# Shaping a minibinder against a winged helix-turn-helix regulator

The target was a winged helix-turn-helix transcriptional regulator from Halobacteria, or possibly one domain of it.

Target sequence: MNQSTDAVADLAPSAKLVYKVLEHHGQLTQKQIAEESLLPARTVRHALSELEDVDAVDERIHFADARQRLYELN

Starting binder sequence: KKKKKKKKKKNADDDDFFDDFLRRLIKLFYFYFRKLGGKIEDLKDARKIAKEVAKQYNFSPKQAKVAVLLFEILFEEAMKKRRRRE

In silico complex, binder last:
Amino acid sequence: MNQSTDAVADLAPSAKLVYKVLEHHGQLTQKQIAEESLLPARTVRHALSELEDVDAVDERIHFADARQRLYELN
Amino acid sequence: KKKKKKKKKKNADDDDFFDDFLRRLIKLFYFYFRKLGGKIEDLKDARKIAKEVAKQYNFSPKQAKVAVLLFEILFEEAMKKRRRRE
Repeated sequence: MNQSTDAVADLAPSAKLVYKVLEHHGQLTQKQIAEESLLPARTVRHALSELEDVDAVDERIHFADARQRLYELN
Repeated sequence: KKKKKKKKKKNADDDDFFDDFLRRLIKLFYFYFRKLGGKIEDLKDARKIAKEVAKQYNFSPKQAKVAVLLFEILFEEAMKKRRRRE
């Protein structure tokens, strides 16, 4: 099902970069996304908000550290 | 009075979206896209150019990976813009 991919095509380049990083790595925290994408933490947070708005990502509680959230493509 | 001459810089708002590295990648993409126009026809070409840039500038493995992903994104945006003019 590629419908969320079409909605992602209209988002900012930073959101598309985060989408591709998650596509490659599977599940990552916000910190890991910033590390893998080379984006500033603020930009990653904004990009994830855009992706959530189009249902492209899901958020989970990090098993090993409940203070962190894991993100993955929907 | 002795003052260092500073380059004129944009204010901090210019750095909120991209760091210096990513901004340089965007400029390199559009330079090659214009220069090689018809030779960049699909995503495979965009990836090849990103890998050549990574090799030429001695990117780290992570930088090379990001360059490939970003060039793919920018290629798709450039092709979307081309279709609008048709």

All structures and changes in binding described here were predicted by computation, not measured.

## Helix 3 beside target K16 and K20

The first variant carried I73Q, in binder helix 3, where the isoleucine had rested against target L17 and the side chains of K16 and K20. Predicted binding was about the same, and the starting design was retained. The binder shifted, with Q73 lying against target K16, Y19 and K20. Binder D15 reached target R42 and T43, while binder F18 and L22 left target L39, so gains and losses may have cancelled.

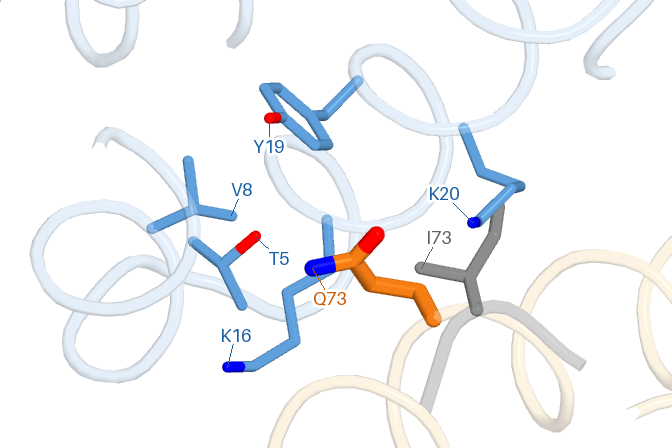
I73Q near target K16, Y19 and K20, with the old binder laid onto the new pose, the old side chain gray, the new one orange and target residues blue. Here and below, any dashes link polar atoms that lie close in one sampled model; the description keeps to bonds found in a majority of the models.

I73T replaced the same isoleucine with threonine. This was a far poorer predicted binder, with no reliable placement on the target. Threonine is short as well as polar, and probably could not cover a surface that isoleucine and the longer glutamine both reached.

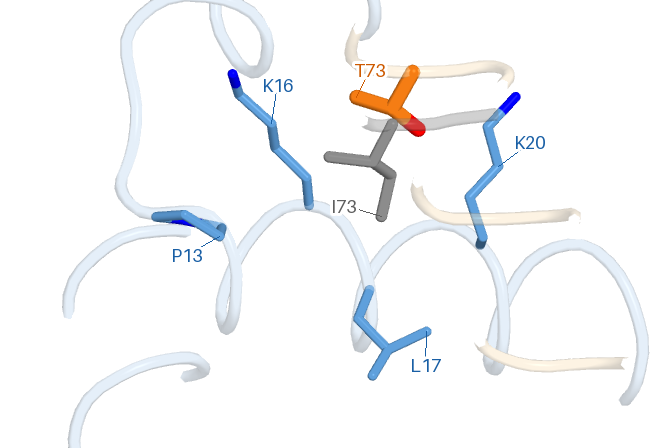
I73T beside target P13, K16, L17 and K20.

Next door, E72N changed a binder glutamate that formed a salt bridge with target K20. The result was a much poorer predicted binder. N72 made no lasting contact, although binder E77 gained packing against target K16. Asparagine is shorter and uncharged, which suggests that reaching the lysine with a negative charge mattered.

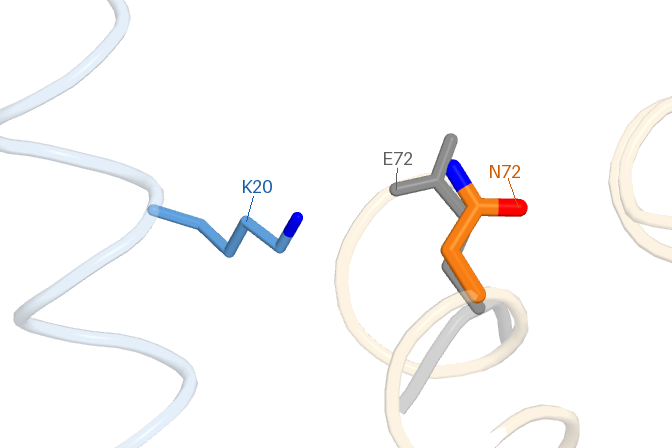
E72N beside target K20.

## The loop and helices around target L38 and L39

One variant combined F17Y, L22R and K65L. In the binder's loop, F17 had grazed target P40; L22 in helix 1 had lain against target L39; and K65 in helix 3 had touched and hydrogen-bonded to target H24. Together the changes gave a poorer predicted binder than the start. Y17 had no stable partner, R22 and L65 still met target L39 and H24 respectively, and binder L69 gained contact with target V21. Placing a charge against leucine or losing the hydrogen bond could have been costly, but neither was tested alone.

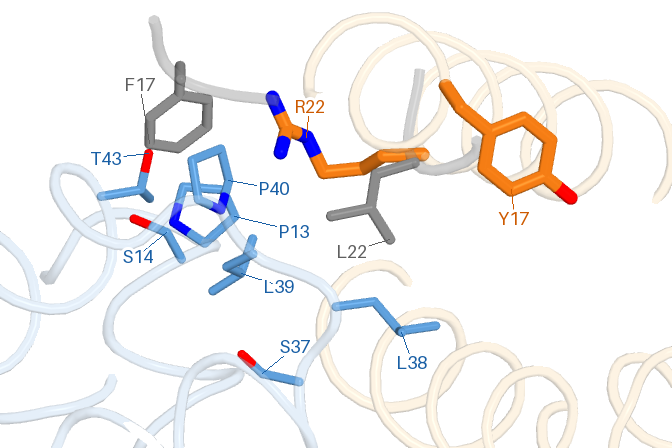
L22R and F17Y, with target residues including P13, L38, L39 and P40.

D16E, F17T and I73M altered the binder's salt bridge to target R42, its light touch on target P40, and its packing against target K16, L17 and K20, respectively. This variant was a far poorer predicted binder and could not be placed with confidence. Any of the changes might have been responsible.

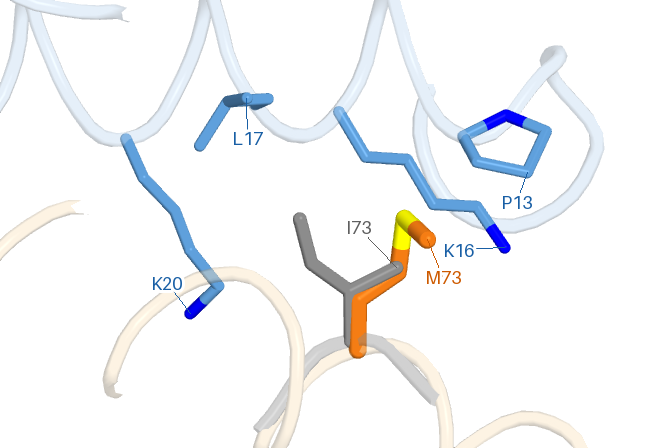
I73M near target P13, K16, L17 and K20, with the variant laid onto the earlier design's pose.

D19S changed an aspartate in the binder's loop that had only brushed target L38. It made a better predicted binder and became the best design so far. S19 hydrogen-bonded to the backbone of target L38, and binder F17 now rested against target H46. A small, neutral hydroxyl probably suited this spot better than a carboxylate, which is costly to strip of water and normally cannot donate a hydrogen bond.

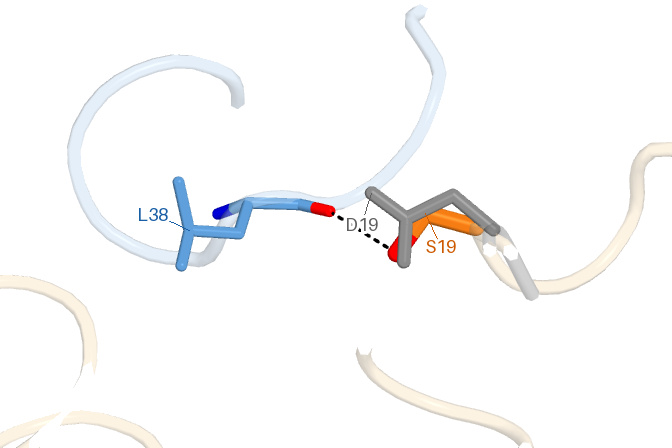
D19S beside target L38.

With S19 in place, D13V, K62R and I73T were made together. Binder D13 had no regular partner; K62 lay against target E35, E36 and L38, bonding to the E35 backbone and pairing with the charge of E36; and I73 covered target P13, K16, L17 and K20. A far poorer predicted binder resulted, with an uncertain position on the target. I73T was the likeliest cause, since it had done similar damage alone.

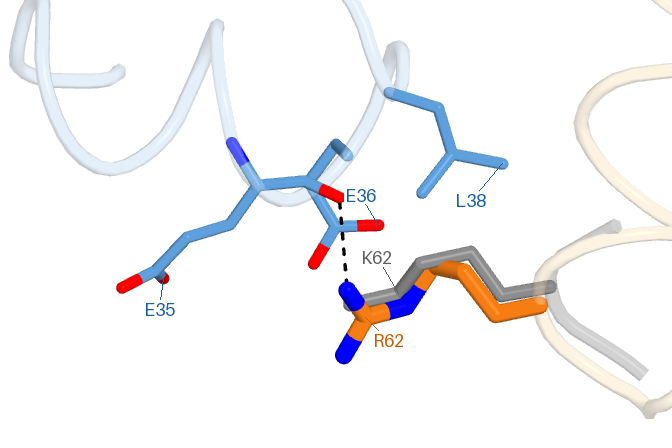
K62R beside target E35, E36 and L38.

V66Y replaced a valine in binder helix 3 that sat against target S37 and L38. Compared with the best design so far, it was a much poorer predicted binder. No dependable arrangement emerged, possibly because the tyrosine ring was too large for the space.

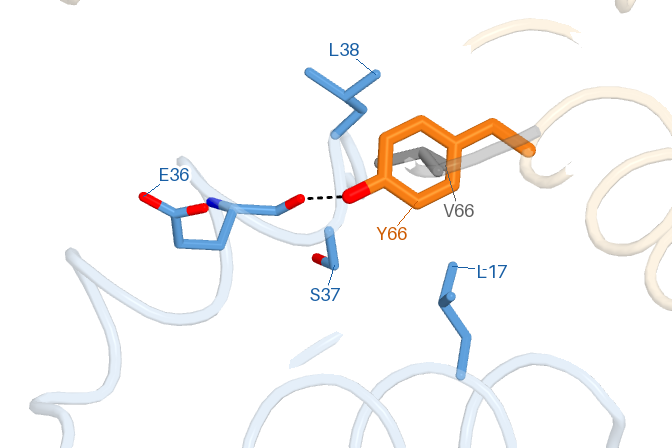
V66Y among target L17, E36, S37 and L38.

The next variant joined F18N, V66N and E77Q. Binder F18 had touched target S14 and L39, V66 had met target S37 and L38, and E77 had formed a salt bridge with target K16. It was a far poorer predicted binder, and its placement was unresolved. Hydrophobic side chains had become polar and a charge had gone, all plausible costs that could not be told apart.

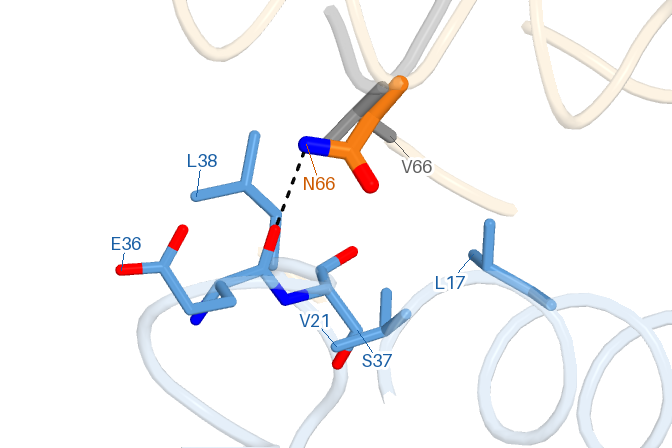
V66N among target L17, V21, E36, S37 and L38.

L22H changed the binder leucine that leaned on target L39. This proved a better predicted binder, so the best design so far now held D19S and L22H. H22 lay against both target L38 and L39 and hydrogen-bonded to the backbone of target S37. Binder F18 also reached target P13, although the hydrogen bonds from binder S19 to target L38 and from binder K65 to target H25 disappeared. Histidine probably helped by offering a flat packing surface and a polar ring nitrogen in one compact side chain. The arginine tried here earlier had made no such backbone bond.

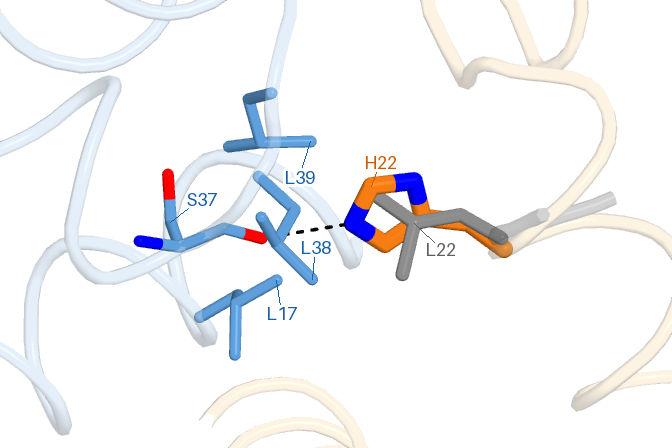
L22H among target L17, S37, L38 and L39.

K62R was then tried alone, where the binder lysine touched target E36 and L38 and formed a salt bridge with E36. The variant was neither a better nor a poorer predicted binder to any clear degree, and was not kept. R62 preserved those contacts and added packing and a backbone hydrogen bond at target E35. Either positive side chain apparently served, and extra contacts did not guarantee a gain.

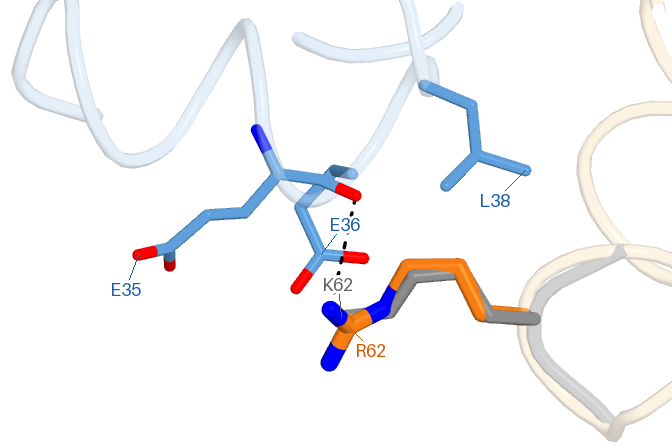
K62R with target E35, E36 and L38.

F17A, F18L and V66I came as a set. Binder F17 had rested on target T43 and H46, with its backbone hydrogen-bonded to T43; F18 had covered target P13, S14 and L39; and V66 had touched target S37 and L38. The set made a poorer predicted binder. A17 kept the backbone bond but lost target H46, L18 only skimmed the surface, and binder Q63 left target L38, while I66 added contact with target L17. Losing the aromatic rings may have outweighed that addition, though the isoleucine could itself have been unfavorable.

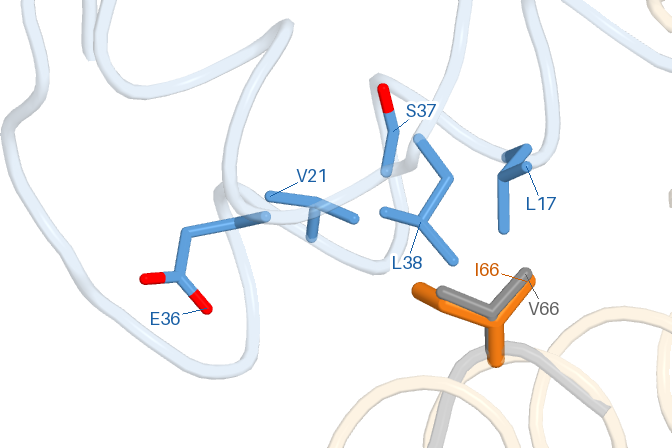
V66I among target L17, V21, E36, S37 and L38.

## The outer contacts of helix 3

K62R, K65L and K80R replaced lysines along binder helix 3. K62 had paired with target E36 and touched L38, K65 had only grazed target H25, and K80 had formed a salt bridge with target D10. The combination was a better predicted binder, and all three changes joined the best design so far.

R62 again bonded to the backbone of target E35, and L65 settled against target H24. R80 lost the salt bridge and sat near the like charge of target K16, which offered no obvious advantage. Since K62R alone had made little difference, the gain probably involved another change or the combination. Leucine against the histidine ring is a plausible contributor, but K65L was never isolated and had also appeared in a poorer variant.

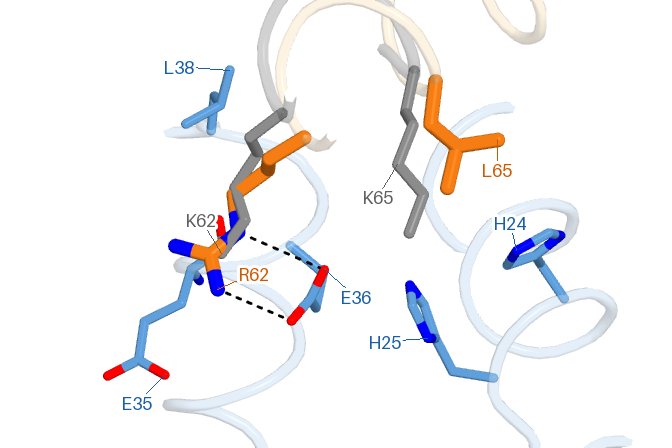
K62R and K65L with target H24, H25, E35, E36 and L38.

## The binder's N-terminal loop

D13V changed a binder aspartate with no consistent target contact. It gave a comparable predicted binder and was set aside. V13 did rest against target H46, but a small contact from a probably mobile loop may have been worth little.

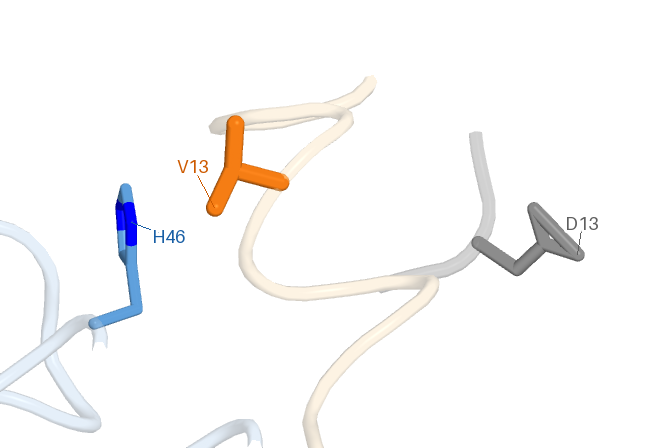
D13V beside target H46, with the old binder laid onto the new pose.

A12E put a charge on the neighboring binder position, which also lacked a stable partner. Predicted binding stayed about level, so the alanine remained. Binder E12 brushed the target's own A12, and binder D13 gained packing and a backbone hydrogen bond at target S14. These contacts did not explain why no benefit followed.

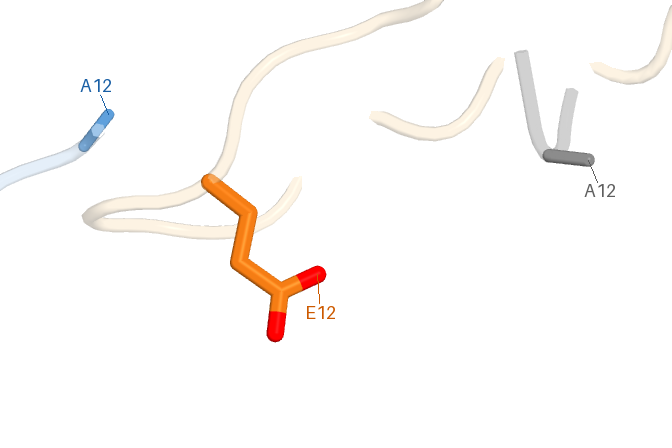
Binder change A12E beside target A12, with the old binder laid onto the new pose.

K4E reversed a charge near the binder's N-terminus, where the lysine had no lasting contact with the target. The variant was an essentially equivalent predicted binder and was not adopted. E4 found no partner either, and probably lay too far away to matter.

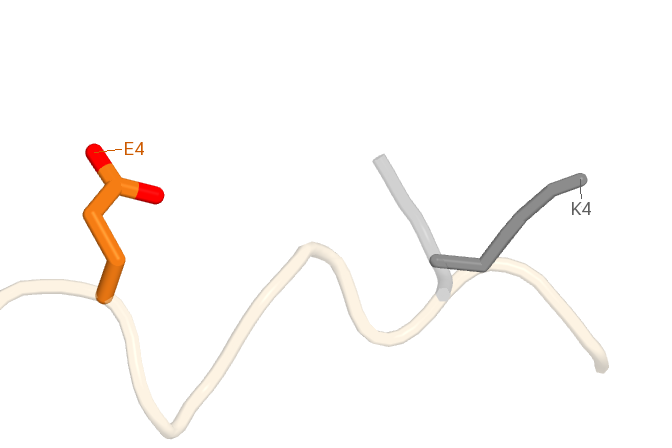
K4E, with the old binder laid onto the new pose and no target residue close enough to draw.

## Helix 3 near target P13 and K16

E77M removed the binder glutamate that paired with target K16. Predicted binding was much the same, and the glutamate stayed. M77 lay against target P13 instead, so hydrophobic contact may have made up for the lost salt bridge.

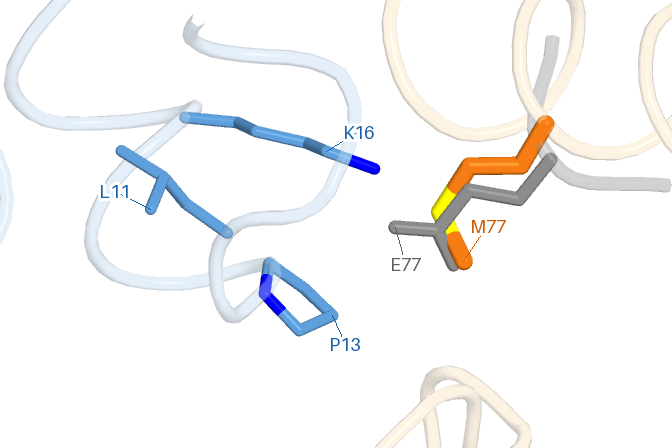
E77M near target L11, P13 and K16.

A78I enlarged a binder residue that had no persistent target contact. This was a similar predicted binder, leaving the best design so far unchanged. I78 did not engage the target either, which likely explains the lack of effect.

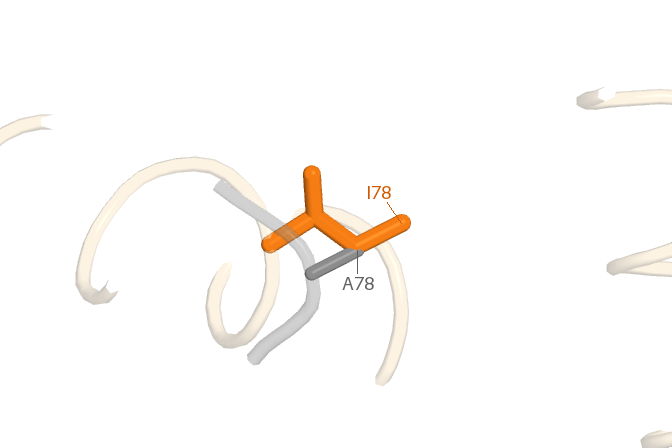
A78I, with no target residue close enough to draw.

## The whole interface

The overall best design carried D19S, L22H, K62R, K65L and K80R. It was a far better predicted binder than the start, with a confidently modelled interface.

Final binder sequence: KKKKKKKKKKNADDDDFFSDFHRRLIKLFYFYFRKLGGKIEDLKDARKIAKEVAKQYNFSPRQALVAVLLFEILFEEAMRKRRRRE

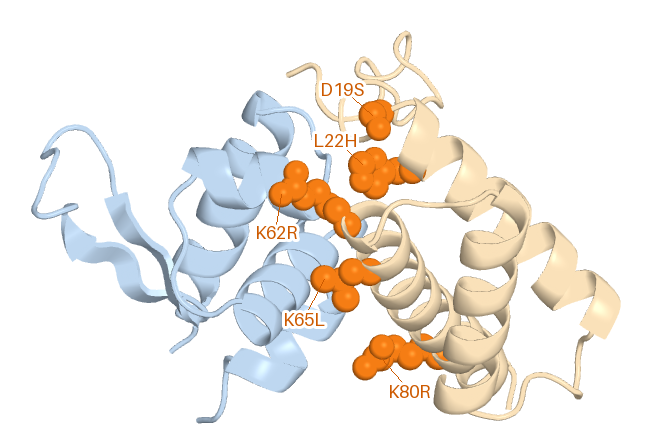
The final complex, with the target pale blue, the binder pale orange and side chains that differ from the start as orange spheres.

The predictions favored a binder that surrounded target S37, L38 and L39 with close packing and offered hydrogen bonds to their backbone. Binder F18, F21, H22, Q63 and V66 supplied the packing, and the gains traceable to single changes came from a small, neutral serine at position 19 and a histidine at 22. Aromatic rings at binder positions 17 and 18 appeared useful, though they were only changed in combinations.

Along binder helix 3, the favored pattern was a positive side chain at 62 for target E36, a compact hydrophobic one at 66, and glutamate at 72 for target K20. Binder L69 and I73 covered the surface around target L17 and K20, and binder L65 met target H24. Binder position 77 accepted glutamate or methionine, while the changes at 4, 12, 13 and 78 made little difference on their own. The predictions argued most clearly against a bulky tyrosine at binder position 66, a short, neutral asparagine at 72 and a small, polar threonine at 73.